# Fitting a minibinder to phage tail protein X

A tyrosine sits on a helix of phage tail protein X, from Alphaproteobacteria, close to a loop carrying an alanine, a glycine and a proline. Our 93-residue minibinder lays its β-strands across this surface. All the structures here are computed, and the outcomes come from assessing those modelled interfaces, not from experiments.

Target (possibly one domain of the protein): MSDLYRTKEGDMVDAICWRYYAKGQQALAVERVYAANFGLADYGPILKAGITIVLPSLPYPKATPVIRLWGSKK

Starting binder: DSFHFFIGGIAITIARRPRREYRRAGLPEISDDDLRRIAREVAREVRRRPRDGVQVFWKYVRIGDRVYLALPVVTRRGSRTTVEVFVYPLDDD

The two are predicted to dock like this:
């Protein structure tokens, strides 16, 4: 099941995916979102407001490392 | 803001997040020189990945004592290759 998301000024797909999808699926989510939204890559990585993005469903995550969007501790 | 590079026939755009977002996370802002180096490293990896469609991968880039994690999004349509890169500065201990 897919959802629709209306972008806000300055949105980035990786941040949207971090908020919308389960942790540990970030790269797969980003890949699937770009694949499901023809021409999204033409907007650049920083999006204007008012773009409608399809957020596709993903399979349940496996036990994988979670990568935080900002910073990490060793 | 977005930084645009053209390296080896590959168009690469890298987002640098607003300074306040780096500050909130306790991380330094990414310099223009580091962005250029990351773009070169990403371009090298993209040339090794000729698959059509959309590909996403993780790439660590070390520049001196600074470490970055890059997430390039490669879109290949026929002969056109477009790359958008998200970058995360990491702590370096």
């Amino acid at each position: 099941m897919s959802d629709l998301y209306r972008t806000k000024e300055g949105d980035m797909v990786d941040a949207i995916c971090w908020r919308y999808y389960a942790k540990g699926q970030q790269a797969l989510a980003v890949e699937r979102v770009y694949a499901a939204n023809f021409g999204l890559a033409d907007y650049g990585p920083i999006l204007k407001a008012g773009i409608t993005i399809v957020l596709p469903s993903l399979p349940y995550p496996k036990a994988t490392p979670v990568i935080r969007l900002w910073g990490s501790k060793k | 803001d977005s930084f645009h590079f053209f390296i080896g026939g590959i168009a690469i755009t890298i987002a640098r997040r607003p300074r306040r977002e780096y500050r909130r996370a306790g991380l330094p802002e990414i310099s223009d020189d580091d962005l250029r180096r990351i773009a070169r490293e990403v371009a090298r990896e993209v040339r090794r990945r000729p698959r059509d469609g959309v590909q996403v991968f993780w790439k660590y880039v070390r520049i001196g004592d600074r470490v970055y994690l890059a997430l390039p999004v490669v879109t290949r349509r026929g002969s056109r290759t477009t790359v958008e890169v998200f970058v995360y500065p990491l702590d370096d201990d």

That tyrosine is the target's Tyr34. The binder's strands 3 and 4 rest against its helix, while strands 2 and 5 cover the target's Met12 and Pro45. Each mutant is made from the best design so far, the incumbent, and compared with it. Mutations always refer to the binder.

## 1. Is the T82I/F86D mutant predicted to be a stronger binder?

Both positions are on strand 5. Thr82 grazes the target's Ala41, while Phe86 packs against the target's Met12, Asp14, Tyr34 and Pro45.

Result: No, it is predicted to be much weaker.

The mutant has no reliable pose. Replacing an aromatic ring with a carboxylate, on a largely nonpolar patch and beside the target's Asp14, is a plausible cause, though the mutations are not separated here.

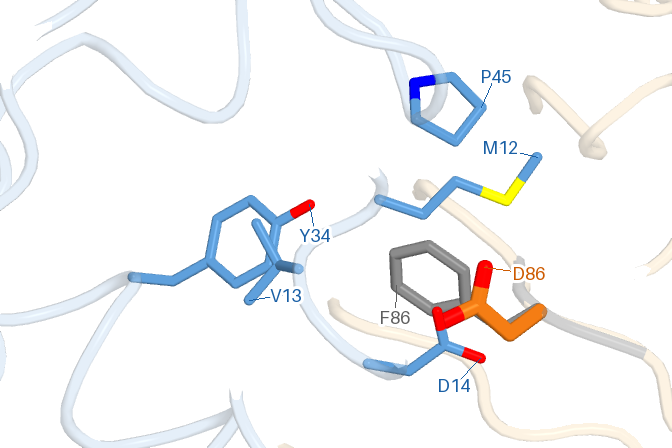
F86D laid onto the incumbent's pose near the target's Met12, Asp14, Tyr34 and Pro45, with the old side chain gray, the new one orange and target residues blue. In every panel, a dashed line is a polar contact in that particular model; the discussion ignores those that don't recur across predictions.

## 2. In what direction, if any, would R16W and D91H move binding?

Arg16, on strand 2, makes no consistent target contact. Asp91, in a loop, only brushes the target's Ser72.

Result: Sharply downward, in the prediction.

The model cannot place this mutant with confidence, and such sparse original contacts do not explain why.

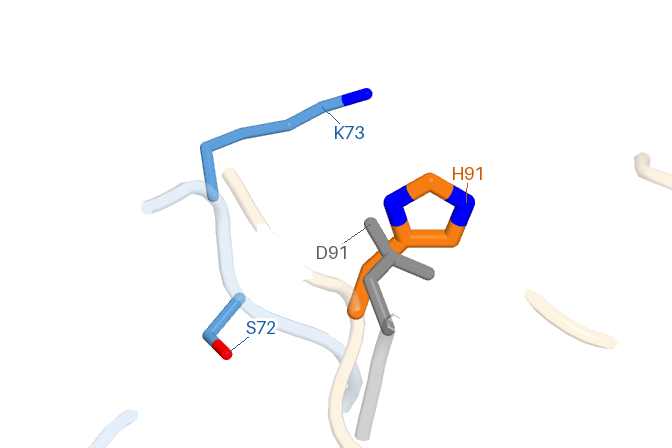
D91H laid onto the incumbent's pose, with the target's Ser72 and Lys73.

## 3. Is R16K/V56R likely to gain or lose affinity?

Arg16 has no regular partner on the target. Val56, on strand 3, lies against the target's helical Ala27, Val30 and Glu31.

Result: It is likely to lose a great deal.

No dependable pose emerges. A long, charged arginine may not fit where valine sits snugly, but both mutants that alter Arg16 fare badly, so that position could matter too.

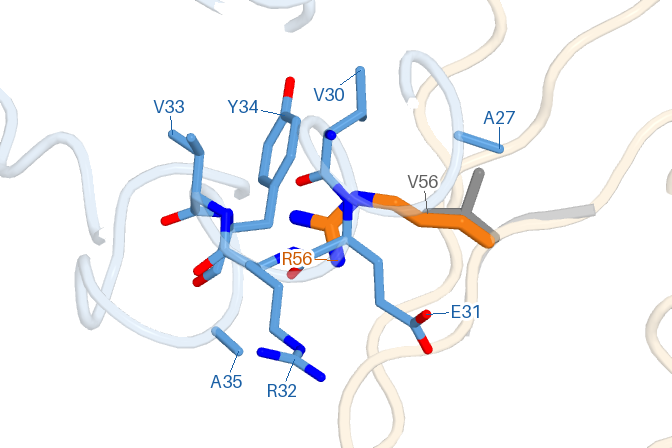
V56R laid onto the incumbent's pose, facing the target's Ala27, Val30 and Glu31.

## 4. What would you expect E21K to do to binding?

Glu21, on the binder's first helix, makes only glancing contact with the target's Trp70.

Result: Probably weaken it greatly.

The binding pose becomes uncertain. The mutation reverses a charge, but the contacts offer no explanation for so large an effect.

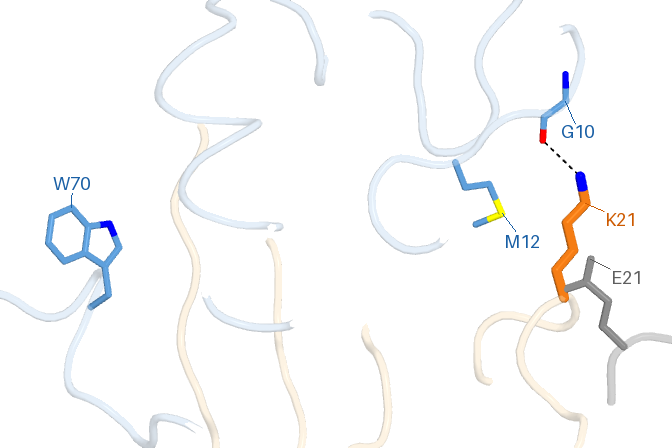
E21K, with the target's Gly10, Met12 and Trp70.

## 5. Does Q55H/T75W make a stronger binder?

Gln55, on strand 3, skims the target's Glu31. Thr75, on strand 4, lightly touches the target's Ala41.

Result: No, the prediction is a weaker one.

Again the model settles on no convincing pose. Tryptophan may be too bulky beside the target's Ala41, although the histidine could also be responsible.

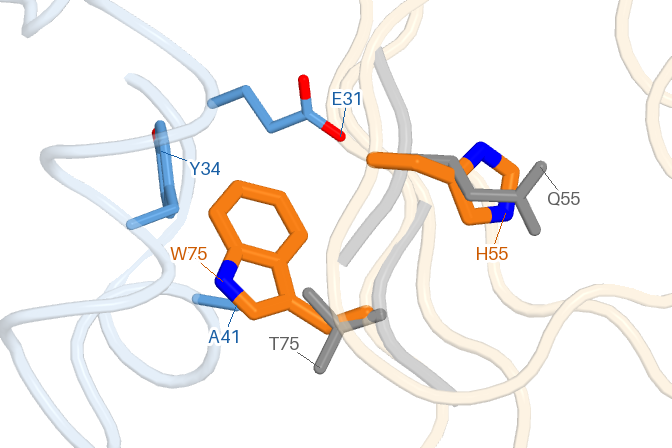
T75W and Q55H laid onto the incumbent's pose, with the target's Glu31, Tyr34 and Ala41.

## 6. Which way, if any, would R77W shift binding?

Arg77, on strand 4, rests against the target's loop residue Phe38.

Result: Predicted binding goes far down.

There is no trustworthy pose to inspect. Pairing aromatic rings sounds attractive, but arginine's flexibility and positive charge may suit this spot better than a rigid indole.

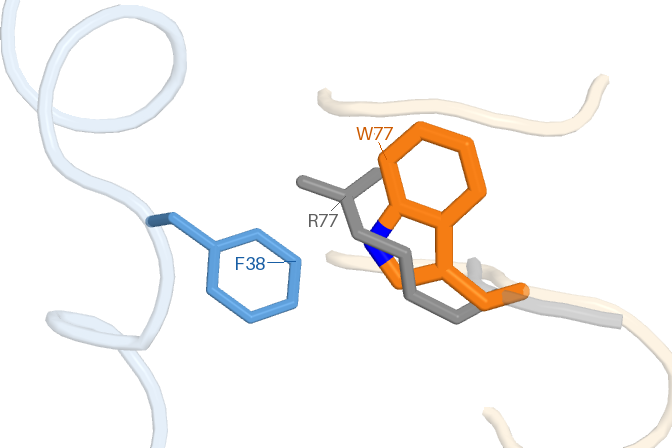
R77W laid onto the incumbent's pose beside the target's Phe38.

## 7. Should E84N gain or lose affinity?

Glu84, on strand 5, hydrogen-bonds to the target's Tyr34 and to the backbone of its Gly44. It packs against both, along with the target's Ala41 and Pro45.

Result: It is expected to gain a great deal, and it becomes the incumbent.

Asn84 gives up those hydrogen bonds for one to the backbone of the target's Ala41, while staying against Gly44 and Pro45. A short, neutral amide probably fits this loop well and costs less to bury than a carboxylate.

Elsewhere, the binder's Val56 backbone gains a hydrogen bond to the target's Glu31, and Thr75 settles onto the target's Ala41. The binder's Leu71 and Tyr88 lose their packing on the target's Val30 and Asp14, respectively.

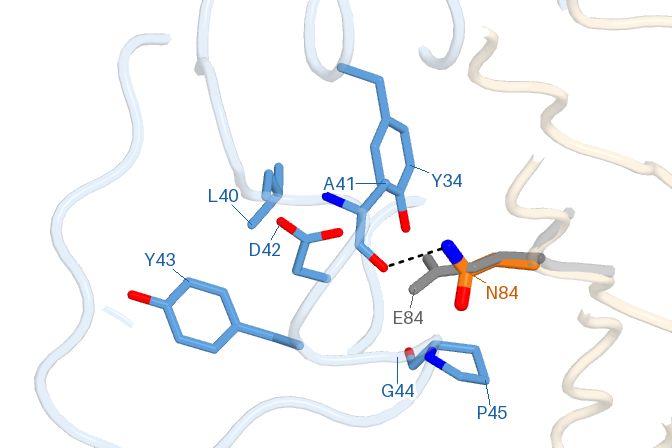
E84N among the target's Tyr34, Ala41, Gly44 and Pro45.

## 8. What might K59L and T82I do to binding strength?

Lys59, on strand 3, has no lasting target contact. Thr82, on strand 5, just reaches the target's Ala41 and Asp42.

Result: Probably strengthen it. Both mutations join E84N in the incumbent.

Ile82 packs on the target's Ala41, and the binder's Arg77 regains its packing on the target's Phe38. Leu59 still makes no consistent contact. Better nonpolar cover for the alanine is an appealing explanation, but neither mutation is tested alone. T82I also appears in mutant 1, which makes F86D the likelier culprit there.

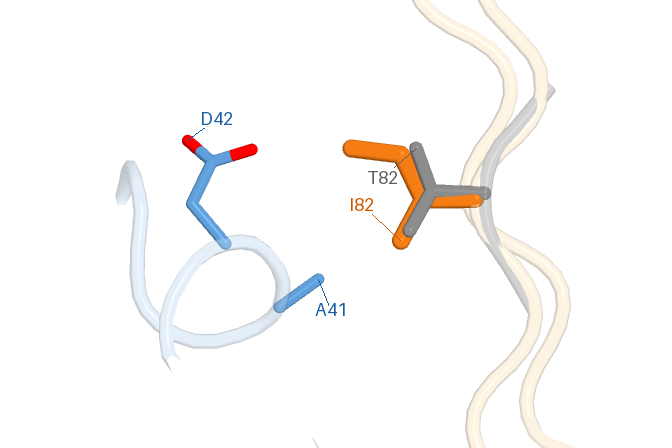
T82I beside the target's Ala41 and Asp42.

## 9. Is the W58E mutant a stronger binder?

Trp58, on strand 3, covers the target's helical Gln26 and Ala27.

Result: No, it is modelled as weaker.

Glu58 hardly reaches the target's Ala27 and leaves its Gln26. A smaller, charged side chain presumably cannot replace the indole's broad packing surface.

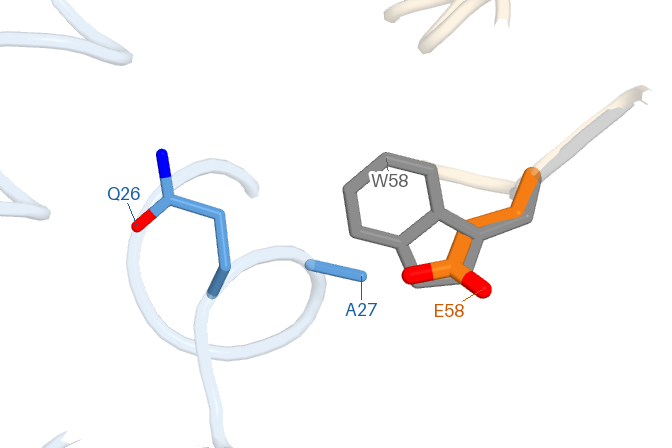
W58E opposite the target's Gln26 and Ala27.

## 10. In what direction, if any, would N84T move binding?

Asn84 hydrogen-bonds to the backbone of the target's Ala41 and sits against its Gly44 and Pro45.

Result: Steeply downward, by the model's account.

Thr84 keeps only the packing on the target's Pro45, and the binder's Ile82 comes off the target's Ala41. Threonine is polar too, but its short, branched side chain probably cannot reach the backbone as asparagine does.

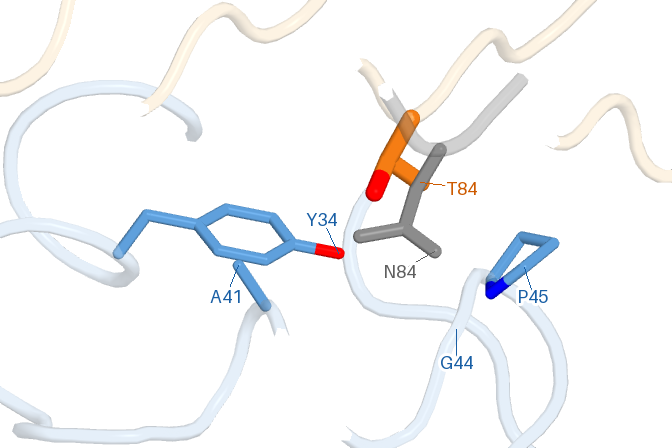
N84T, with the target's Tyr34, Ala41, Gly44 and Pro45.

## 11. Is D1F/R77E likely to gain or lose affinity?

Asp1, at the start of strand 1, brushes the target's Ile46. Arg77 packs on the target's Phe38 and, in this incumbent, forms a salt bridge with its Asp42.

Result: It is likely to lose affinity.

Phe1 makes no more of the target's Ile46 than aspartate does. Glu77 loses the salt bridge and only grazes the target's Phe38. An acid near the target's Asp42 seems the likelier problem, consistent with R77W also removing the positive charge, though D1F may contribute.

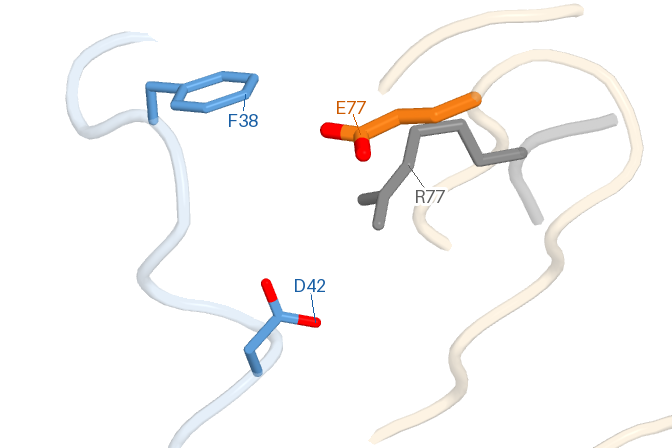
R77E near the target's Phe38 and Asp42.

## 12. What would you expect of S2L?

Ser2, on strand 1, has only slight contact with the target's Pro45 and Ile46.

Result: It probably weakens binding a great deal.

Leu2 does pack against both target residues, so the contacts do not account for the drop. Added hydrophobic contact is no guarantee of a better design.

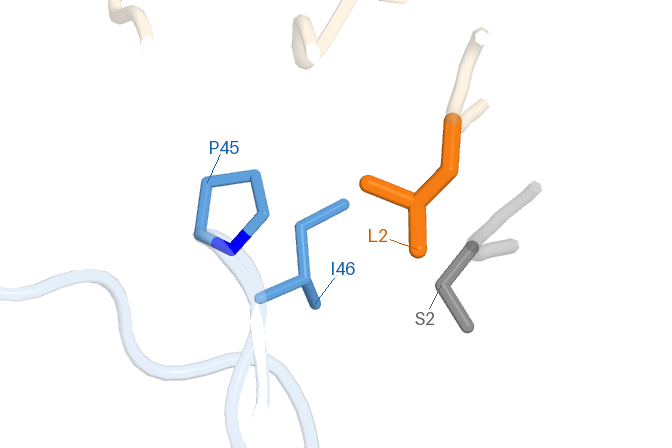
S2L beside the target's Pro45 and Ile46.

## 13. Does N84Q make a stronger binder?

This mutation adds a methylene to Asn84, which bonds to the backbone of the target's Ala41 and lies against its Gly44 and Pro45.

Result: No, it is predicted to be far weaker.

Gln84 keeps those contacts and also packs on the target's Ala41, while the binder's Arg51 gains a salt bridge to the target's Glu31. However, the binder's Ile82 loses its packing on Ala41. The hydrogen bond alone is evidently not enough. With glutamate, threonine and glutamine all trailing asparagine, this site seems to need an amide of just the right length.

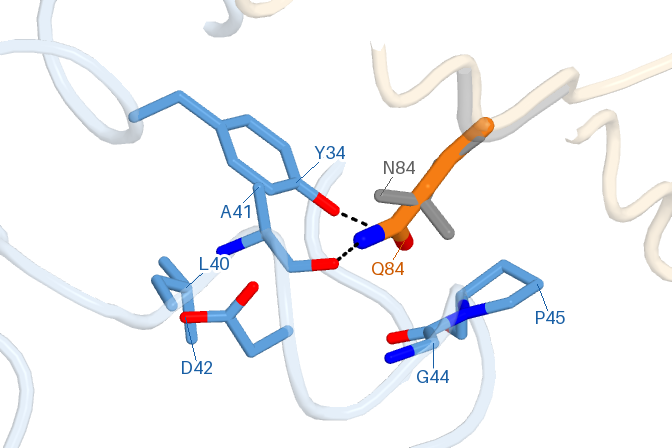
N84Q, with the target's Tyr34, Ala41, Gly44 and Pro45.

## 14. Which way, if any, would R17K and F86V shift binding?

The binder's loop residue Arg17 packs on the target's Met12 and makes a salt bridge to its Asp14. Phe86, on strand 5, touches both, plus the target's Pro45.

Result: Downward, in the prediction.

The binder shifts position. Lys17 stays on the target's Met12 but loses the salt bridge, and Val86 keeps the target's Met12 and Asp14 but misses Pro45. Both mutations look conservative, yet each sheds a contact, so either could explain the loss.

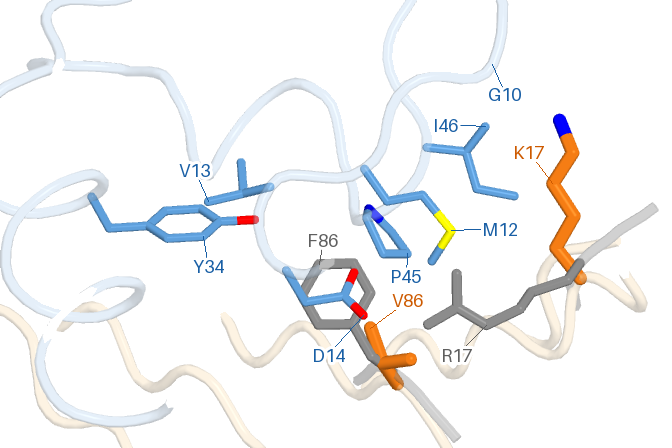
F86V and R17K, with the target's Met12, Asp14 and Pro45.

## 15. Should D33R/W58E gain or lose affinity?

Asp33, on the binder's second helix, has no regular target contact. Trp58 lies over the target's Gln26 and Ala27.

Result: It is expected to lose affinity.

Arg33 finds no partner on the target, and Glu58 packs only on the target's Ala27. W58E alone produces a similar outcome, so losing the tryptophan is probably explanation enough.

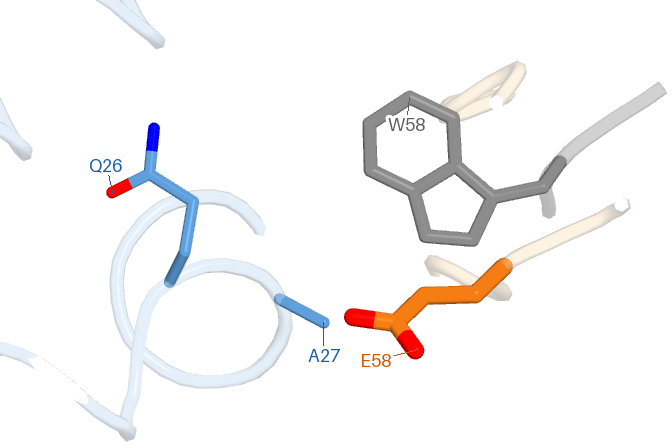
W58E, with the target's Gln26 and Ala27.

## 16. What might S2D and Y88F do to binding strength?

Ser2 skims the target's Pro45 and Ile46. Tyr88, on strand 5, hydrogen-bonds to the target's Asp14.

Result: Probably weaken it.

Asp2 remains on the fringe. Phe88, lacking the hydroxyl, loses the hydrogen bond and packs on the target's Trp70 instead. The pose moves, and the binder's Arg17 comes off the target's Met12. The hydroxyl may help hold the binder in place, but position 2 is sensitive in mutant 12, so S2D could share the blame.

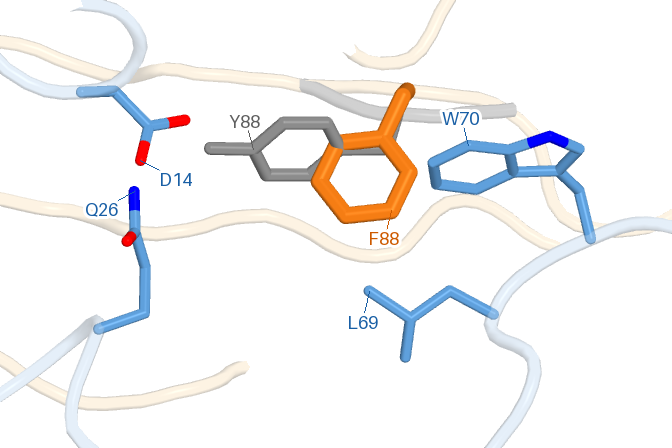
Y88F, with the target's Asp14, Gln26, Leu69 and Trp70.

## What this target wants

The best design is mutant 8, carrying K59L, T82I and E84N. Its interface is modelled with confidence, and its predicted binding is far better than the starting design's.

Final binder: DSFHFFIGGIAITIARRPRREYRRAGLPEISDDDLRRIAREVAREVRRRPRDGVQVFWLYVRIGDRVYLALPVVTRRGSRTIVNVFVYPLDDD

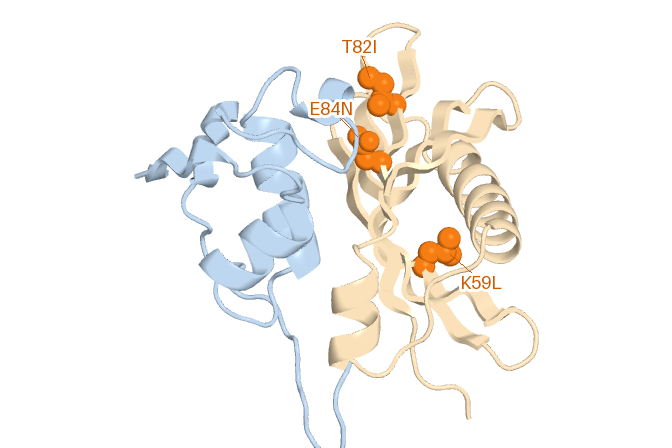
The final complex, with the target pale blue, the binder pale orange and side chains that differ from the start as orange spheres.

Most clearly, the predictions favor asparagine at binder position 84, bonded to the backbone of the target's Ala41. The binder's Thr75 and Ile82 pack on that alanine, while its Arg77 and Arg80 pair with the target's Asp42.

Along the target's helical surface from Gln26 to Ala35, the favored design offers nonpolar side chains: Val54, Val56, Leu71, Val73 and the broad Trp58. The binder's Thr13, Ala15 and Phe86 cover the target's Pro45, and its Arg17 and Tyr88 supply a positive charge and a hydroxyl to the target's Asp14.

The predictions disfavor lengthening or branching binder residue 84, or putting tryptophan at 77, glutamate at 58 or leucine at 2. Less certainly, since the evidence comes from paired mutations, they argue against charge at 56 or 86, bulk at 75, an acid at 77 and removing the partners of the target's Asp14. Even binder residues at the edge, such as Glu21, are best changed with caution.